The target was a DRBM domain-containing protein from Weeksellaceae.

Target sequence: MVADIEQLKQTIQAKGFRVEHYESPMQFNIIVQTKTGDHCFGEIFTGCNVNERIIIKNRACEKLKELIKQN

Starting antibody Fv: VH: EVQLVESGPALVKPTQTLTLTCSFSGFSVSTRPVYISWIRQPPGKALEWLALINLNPDSNYITYSSSLKTRLTISKDTSKSQVVLTMTNMDPVDTATYYCARITFNPRAKTYGLDLWGRGTLVTVSS VL: QPVLTQPPSASGTPGQRVTISCSGSSSNIGETTVSWYQQVPGTAPKLLIYGNSYRPSGVPDRFSGSKSATSASLAISGLQSEDEADYYCAAQDVSLNAFAVFGGGTKLTVL

A model of the two together, with the target as the first chain:
């Protein structure tokens, strides 16, 4: 869920990894820097309604959960 | 080498459907958000954005220029490293050089950009 | 009609500084970031600046960009003959749901 992003960022930071979050009306991106490199999750929001933006952010949350589990 | 190459007909008759292919190589489509966009430029005129598609295999993200969306369809075949644009009901005003371009996110710029362009392909719409 | 407004031409002599303006609205430049593209005649555009002022690798530092409110500016210092090209500004547009709206282009002549 969208609310989970802030908790996931905190979990990643607690593991010692750097996280950057860029969000505006037209874009969304999260970058996590681990020892294996940069992991970039995001989407352009062009043409997206509110529900589509929620779906995009939920997908990013799932990818962040996978990254946490692997590291 | 990172490359984008446009291919398609040089000449199309009015009312026909245009099909253009962008062949891409030299960069990953699975590890980061990466897109192909189509942009056109009529001779001697300004650039016009048409559409974009996310290349990541697990993404279905597509968006179109609102003024042209009823005429445009964009699709991808990542196994062939290709993106295809179709544009229906072509008219002489659609005569332009058509470019495919890559969009990536840059954390220093804090945004997405059209950071790699193909050389373009001229499409003339004439009887 | 281009969404962003640029002067149709600009000129300078080698070594001078030239600026190219770009005027938009709250729905594009005001809410998003500006990019600039260089197009040498007969070639494809090349990304010159994005994120208002960021230069990609390989772009000389004599190119600089800035944004104020709904307007943007590209500055070229130490003008060189190879800078002769068309220059386009671009931004996303929230109202049009567009990834890119472009200016009409500015033809820069190096005298």
């Amino acid at each position: 869920m969208v609310a989970d992003i802030e908790q996931l960022k905190q979990t990643i930071q607690a593991k010692g990894f750097r996280v950057e979050h860029y969000e505006s009306p037209m874009q969304f991106n999260i970058i996590v820097q681990t020892k294996t490199g940069d992991h970039c999750f995001g989407e352009i929001f062009t043409g997206c309604n509110v529900n589509e933006r929620i779906i995009i952010k939920n997908r990013a949350c799932e990818k962040l959960k996978e990254l946490i589990k692997q590291n | 080498e990172v490359q984008l190459v446009e291919s398609g007909p040089a000449l199309v008759k009015p009312t026909q459907t245009l099909t253009l292919t962008c062949s891409f190589s030299g960069f990953s489509v699975s590890t980061r958000p990466v897109y192909i966009s189509w942009i056109r430029q009529p001779p001697g005129k300004a650039l016009e954005w048409l559409a974009l598609i996310n290349l990541n295999p697990d993404s279905n993200y597509i968006t179109y220029s609102s003024s042209l969306k009823t005429r445009l369809t964009i699709s991808k075949d990542t196994s062939k490293s290709q993106v295809v644009l179709t544009m229906t009901n072509m008219d002489p005003v659609d005569t332009a050089t058509y470019y495919c371009a890559r969009i990536t996110f840059n954390p220093r710029a804090k945004t997405y950009g059209l950071d790699l362009w193909g050389r373009g392909t001229l499409v003339t719409v004439s009887s | 009609q281009p969404v962003l407004t640029q002067p149709p031409s600009a000129s300078g002599t080698p070594g001078q500084r030239v600026t190219i303006s770009c005027s938009g609205s709250s729905s594009n430049i005001g809410e998003t970031t500006v990019s600039w593209y260089q197009q040498v005649p007969g070639t494809a555009p090349k990304l010159l600046i994005y994120g208002n002022s960021y230069r990609p690798s390989g772009v000389p530092d004599r190119f600089s960009g800035s944004k104020s409110a709904t307007s943007a500016s590209l500055a070229i210092s130490g003008l060189q003959s190879e800078d002769e090209a068309d220059y386009y500004c671009a931004a996303q547009d929230v109202s049009l749901n567009a990834f890119a709206v472009f200016g009409g282009g500015t033809k820069l002549t190096v005298l």

All structures and effects described here were predicted, and none came from measurement.

The first step, light Phe99Leu (numbering each chain sequentially), was expected to leave affinity about the same. In CDR-L3, leucine lay against target Ile44 as the ring had, while heavy Leu52 replaced heavy Tyr61 and Ile103 in the packing around it. Either hydrophobic side chain apparently served, and the starting design remained the template, the best design so far.

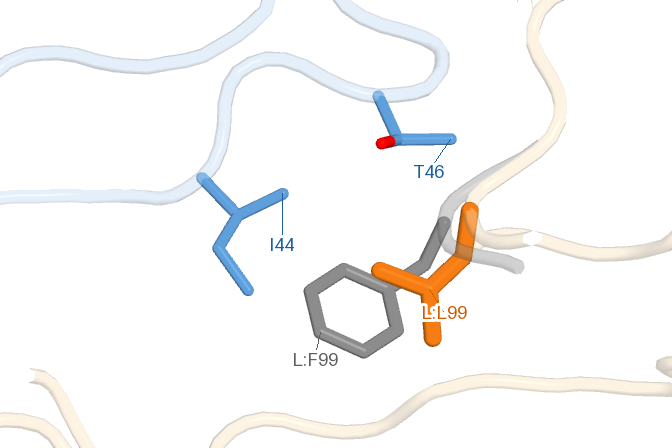
Light Phe99Leu, with the old side chain in gray, the new one in orange, and target Ile44 and Thr46 in blue. Dashes in these pictures mark polar contacts in a single prediction; the text follows the consensus of the predictions, so the two can differ.

Heavy Pro33Ser/heavy Tyr61Phe/light Val94Lys was expected to reduce affinity. Without its hydroxyl, heavy residue 61 in CDR-H2 lost its hydrogen bonds to the target backbone at Ile44 and Thr46, retaining only contact with Cys48. The serine exchanged proline's packing for a bond to the backbone of target Gly42, and the lysine still met target Met26. The poorer hold on the target loop was a plausible cause, though it was not isolated.

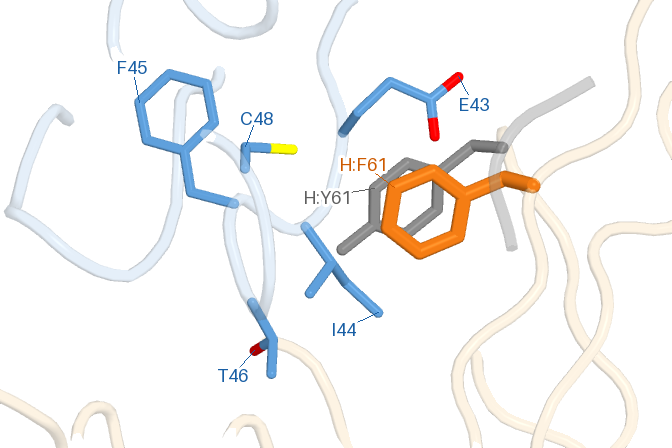
Heavy Tyr61Phe beside target Glu43, Ile44, Thr46 and Cys48.

With heavy Tyr61His alone, enhanced affinity was expected, and this became the template. Histidine preserved the bonds to the backbone of target Ile44 and Thr46 and added one to Glu43. Nearby, heavy Ser59 also bonded to target Glu43, and heavy Asp58 reached target Arg59. A compact ring able to donate and accept hydrogen bonds seemed to suit this polar stretch.

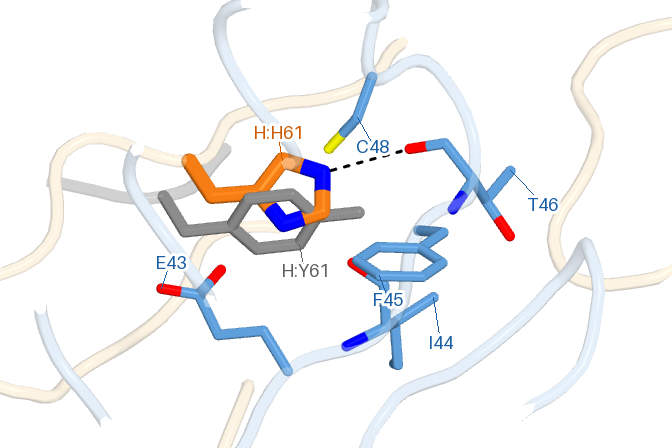
Heavy Tyr61His with target Glu43, Ile44, Thr46 and Cys48.

The next step, heavy Ile103Tyr/heavy Phe105Leu/light Val94Ile, was expected to reduce affinity. In CDR-H3, the phenylalanine had covered target Tyr22, Asn29 and Ile31; leucine left Tyr22 and Ile31 for contacts that included polar Gln27 and Glu43. The tyrosine kept target Ile44, and the light-chain isoleucine added target Pro25. Uncovering the hydrophobic strand surface may have outweighed that addition.

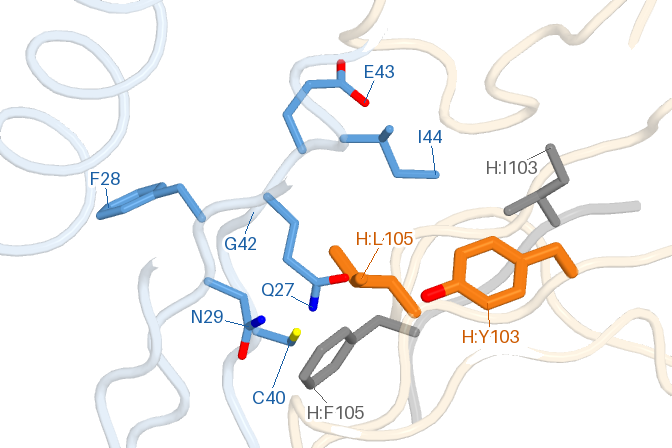
Heavy Phe105Leu and Ile103Tyr among target Gln27, Asn29, Gly42, Glu43 and Ile44.

Heavy Pro107Ile/light Asn97Asp/light Phe99Tyr was expected to enhance affinity, and all three substitutions entered the template. The isoleucine in CDR-H3 rested on target Ile31 as proline had, and the tyrosine stayed on target Ile44. Where asparagine had simply leaned on target Gly47, aspartate bonded to its backbone. This step alone could not apportion the benefit.

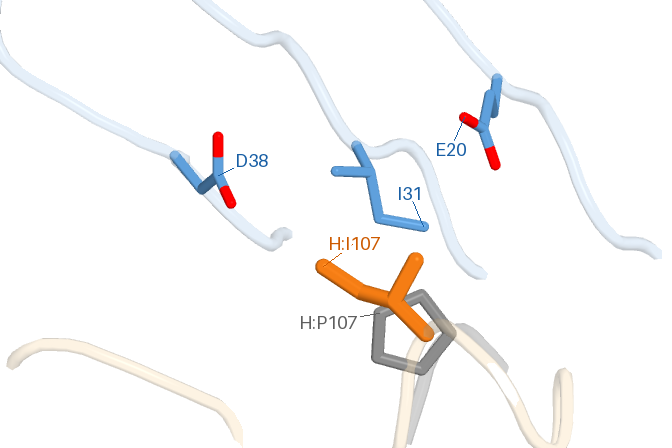
Heavy Pro107Ile near target Glu20, Ile31 and Asp38.

For heavy Arg32Gln/heavy Ser59Thr/light Asp97Glu, the expectation was reduced affinity. The arginine in CDR-H1 had bonded to the backbone of target Asp38 and lain along Asp38 and Cys40, whereas glutamine only grazed Cys40. The longer glutamate lost the bond to target Gly47, although threonine kept the one to target Glu43. Even conservative exchanges could evidently upset contacts that depended on reach.

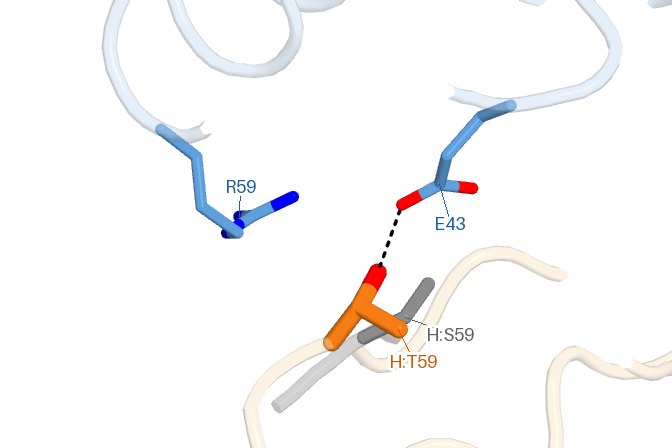
Heavy Ser59Thr beside target Glu43 and Arg59.

Heavy Tyr35Pro was expected to reduce affinity sharply. This CDR-H1 tyrosine had hydrogen-bonded to target Glu43 and the backbone of Ile44, and proline preserved only the packing on Ile44. Heavy His61 also lost its bond to target Glu43, suggesting that the tyrosine supported a wider network. Proline may have strained the antibody backbone as well.

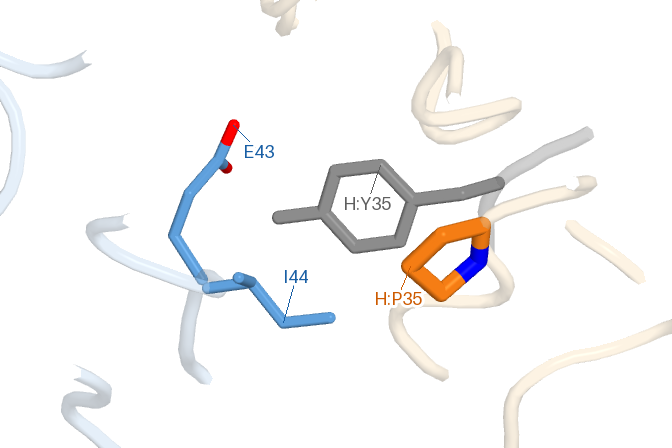
Heavy Tyr35Pro facing target Glu43 and Ile44.

Next came heavy Tyr35His/Leu52Trp/Phe105Tyr, which was expected to reduce affinity. Histidine still bonded to target Glu43 but no longer to the Ile44 backbone, perhaps because it was too short. The new tyrosine kept target Asn29 and Ile31 while losing Tyr22 and Cys40. Tryptophan in CDR-H2 reached target Ile44 and Thr46, where leucine had made no lasting contact, but the set as a whole was dropped.

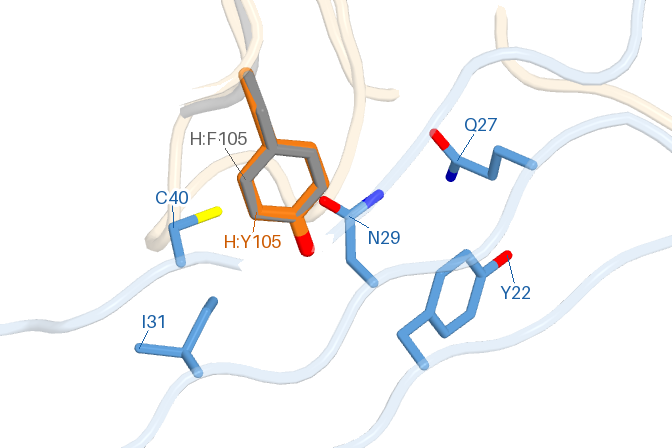
Heavy Phe105Tyr with target Tyr22, Asn29, Ile31 and Cys40.

Heavy Arg32Lys/heavy Ser59Thr/light Asp97Glu also carried an expectation of reduced affinity. Lysine retained the charge but found no stable partner, so charge alone apparently could not reproduce arginine's contacts. This time threonine merely brushed target Glu43 and Arg59, and glutamate again gave up the bond to target Gly47. Any of these losses could have contributed.

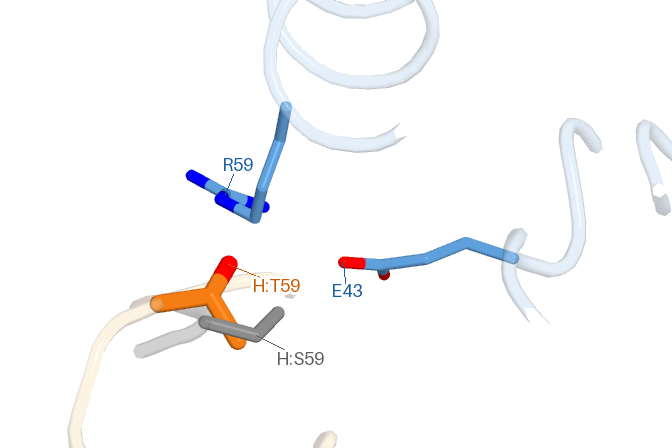
Heavy Ser59Thr near target Glu43 and Arg59.

On its own, heavy Pro33Asn was expected to reduce affinity. Like serine earlier, asparagine at this CDR-H1 position traded packing against target Cys40 for a bond to the Gly42 backbone. A polar group must shed water to form such a bond, and the return probably did not cover the loss of proline's nonpolar contact and rigidity.

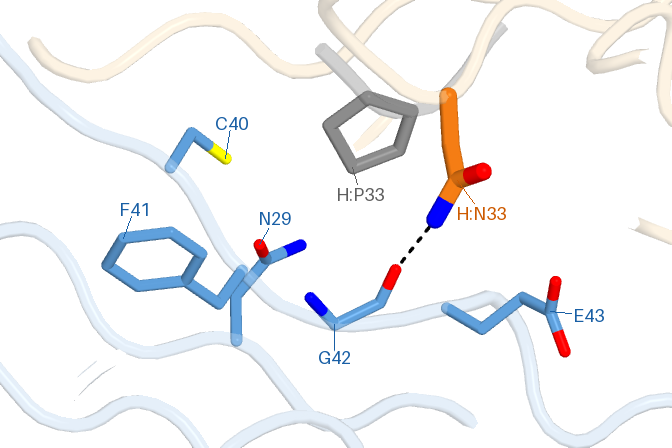
Heavy Pro33Asn alongside target Cys40, Phe41 and Gly42.

Light Asp97Gly was expected to enhance affinity and was carried into the template. Glycine gave up the bond to target Gly47 and only skimmed that loop, while heavy His61 and Thr63 lost their bonds to the backbone of target Thr46. In exchange, light Thr32 and Thr33 settled against target Met26, and heavy His61 against target Glu43. Removing the side chain may have let the light chain seat differently, or spared the cost of partly burying a charge.

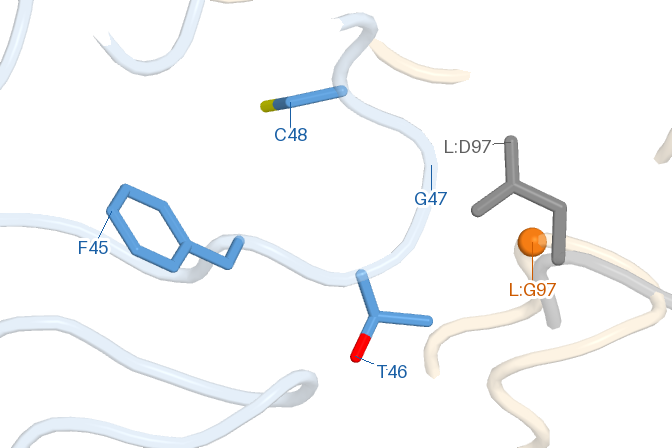
Light Asp97Gly beside target Phe45, Thr46, Gly47 and Cys48.

Together, heavy Asn54Lys/Ile107Trp/Lys110Val were expected to reduce affinity. Lysine in CDR-H2 replaced a hydrogen bond to target Glu43 with a salt bridge and also bonded to the Gly42 backbone. Tryptophan kept target Ile31 but exchanged Asp38 for Cys40, and valine preserved the contacts with target Tyr22 and Gln27. The contacts offered no clear explanation.

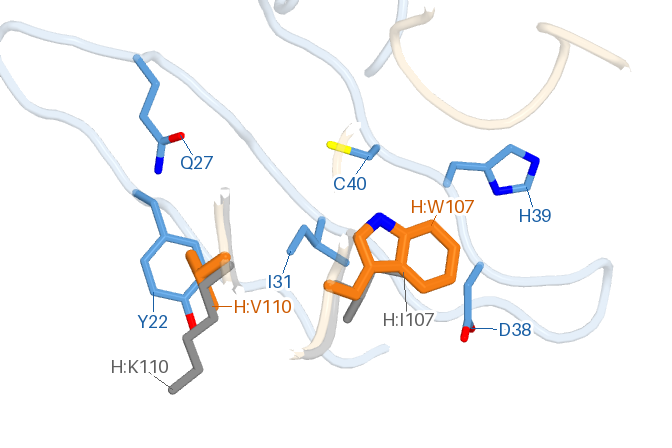
Heavy Ile107Trp and Lys110Val with target Tyr22, Gln27, Ile31, Asp38 and Cys40.

From heavy Pro33Ile/Asp58Glu/Tyr112Thr, a large reduction in affinity was expected. The CDR-H3 tyrosine had spanned target Gln27, Asn29, Glu43 and Ile44, hydrogen-bonding to Asn29; threonine reached only Ile44. Neighbouring heavy Thr111 lost its bond to target Gln27 too. Since isoleucine broadened its packing and glutamate kept the salt bridge to target Lys63, the missing ring was the likeliest cause, though never tested alone.

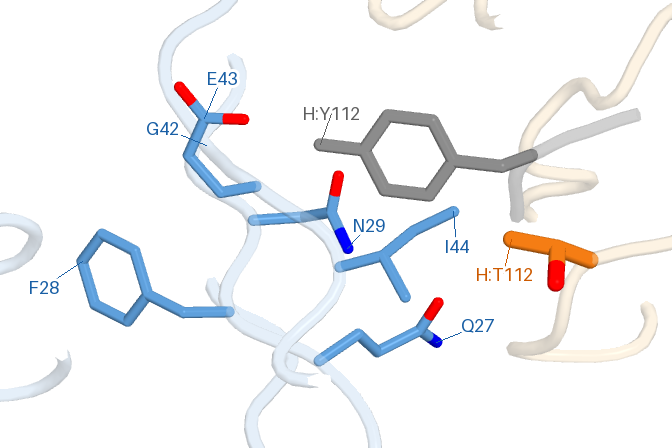
Heavy Tyr112Thr among target Gln27, Asn29, Glu43 and Ile44.

Light Val94Phe was expected to reduce affinity. The ring in CDR-L3 kept valine's contacts with target Pro25 and Met26 and extended to Thr46. Across the interface, heavy Ile107 left target Asp38 while heavy Pro33 gained packing. The extra bulk may have shifted the fit, but these contacts did not settle the matter.

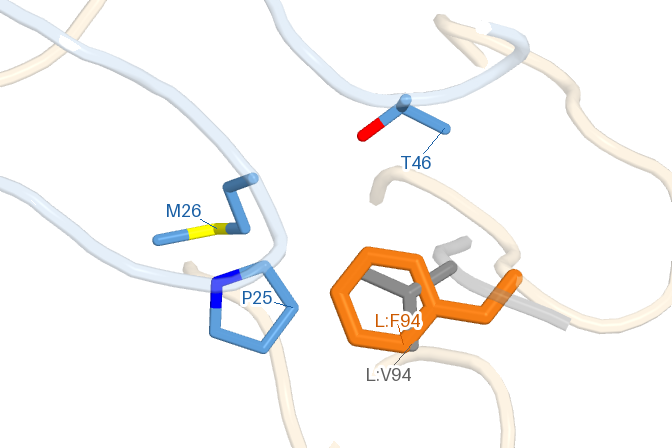
Light Val94Phe next to target Pro25, Met26 and Thr46.

The reversion heavy Ile107Pro was expected to reduce affinity. Proline still touched target Ile31 but met Tyr22 in place of Asp38, and heavy Asp58 and Ser59 lost their respective bonds to target Arg59 and Glu43. This isolated a benefit of isoleucine in the current template, possibly arising from its reach or its less constrained backbone.

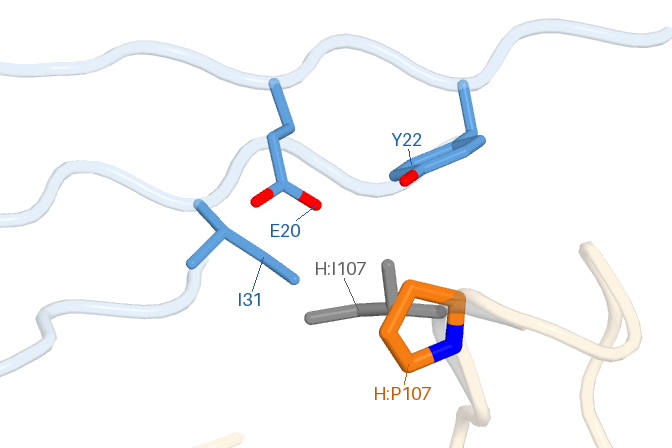
Heavy Ile107Pro near target Glu20, Tyr22 and Ile31, with the old binder laid onto the new pose.

Tested singly, heavy Ser59Thr was expected to reduce affinity. Threonine kept serine's bond to target Glu43 and added one to Arg59, yet heavy Ile103 came away from target Ile44 and light Val94 from target Met26. The added methyl group may have been awkward to accommodate in CDR-H2, and could also have burdened both earlier combinations containing it.

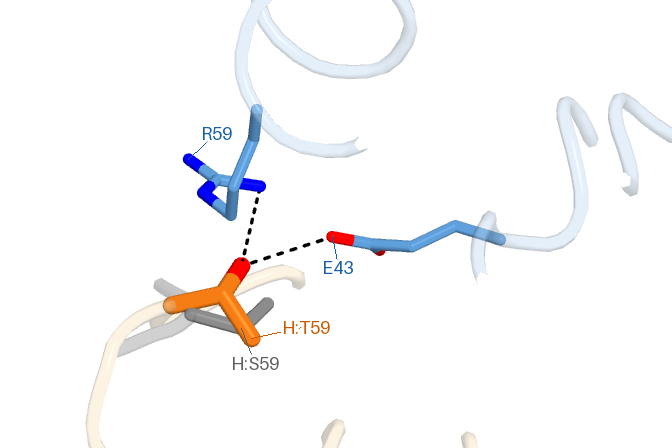
Heavy Ser59Thr with target Glu43 and Arg59.

The best design was therefore the template that combined heavy Tyr61His/Pro107Ile with light Asn97Gly/Phe99Tyr. Together these substitutions were expected to enhance affinity greatly over the start, and the interface was predicted with confidence.

Final Fv: VH: EVQLVESGPALVKPTQTLTLTCSFSGFSVSTRPVYISWIRQPPGKALEWLALINLNPDSNHITYSSSLKTRLTISKDTSKSQVVLTMTNMDPVDTATYYCARITFNIRAKTYGLDLWGRGTLVTVSS VL: QPVLTQPPSASGTPGQRVTISCSGSSSNIGETTVSWYQQVPGTAPKLLIYGNSYRPSGVPDRFSGSKSATSASLAISGLQSEDEADYYCAAQDVSLGAYAVFGGGTKLTVL

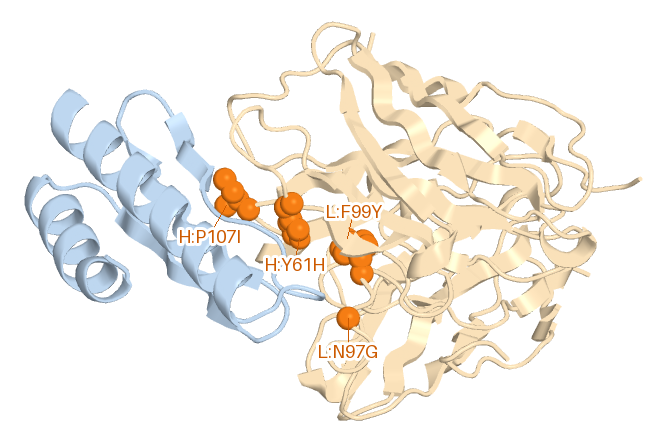
The final complex, with the target in pale blue, the antibody in pale orange and the side chains that differ from the start as orange spheres.

Above all, the predictions favored a binder organized around target Glu43 and Ile44. Heavy Tyr35, Asn54, Ser59 and His61 supplied hydrogen bonds to the glutamate, while heavy Tyr35, His61, Ile103 and Tyr112 and light Tyr99 enclosed the isoleucine. Along the target strands, they favored aromatic rings at heavy 105 and 112 and isoleucine at heavy 107, covering target Tyr22, Gln27, Asn29 and Ile31. At the edges, the preferred design kept heavy Pro33 on target Cys40, an acid at heavy 58 opposite target Lys63, and small residues at light 94 and 97, with the light chain resting on target Met26.

The predictions went most strongly against designs that lost the ring at heavy 35 or, in a combined step, heavy 112. They also disfavored asparagine at heavy 33 and added bulk at heavy 59 or light 94, although each made a new contact. In each of those cases, the local gain came with the loss of packing that the template already had.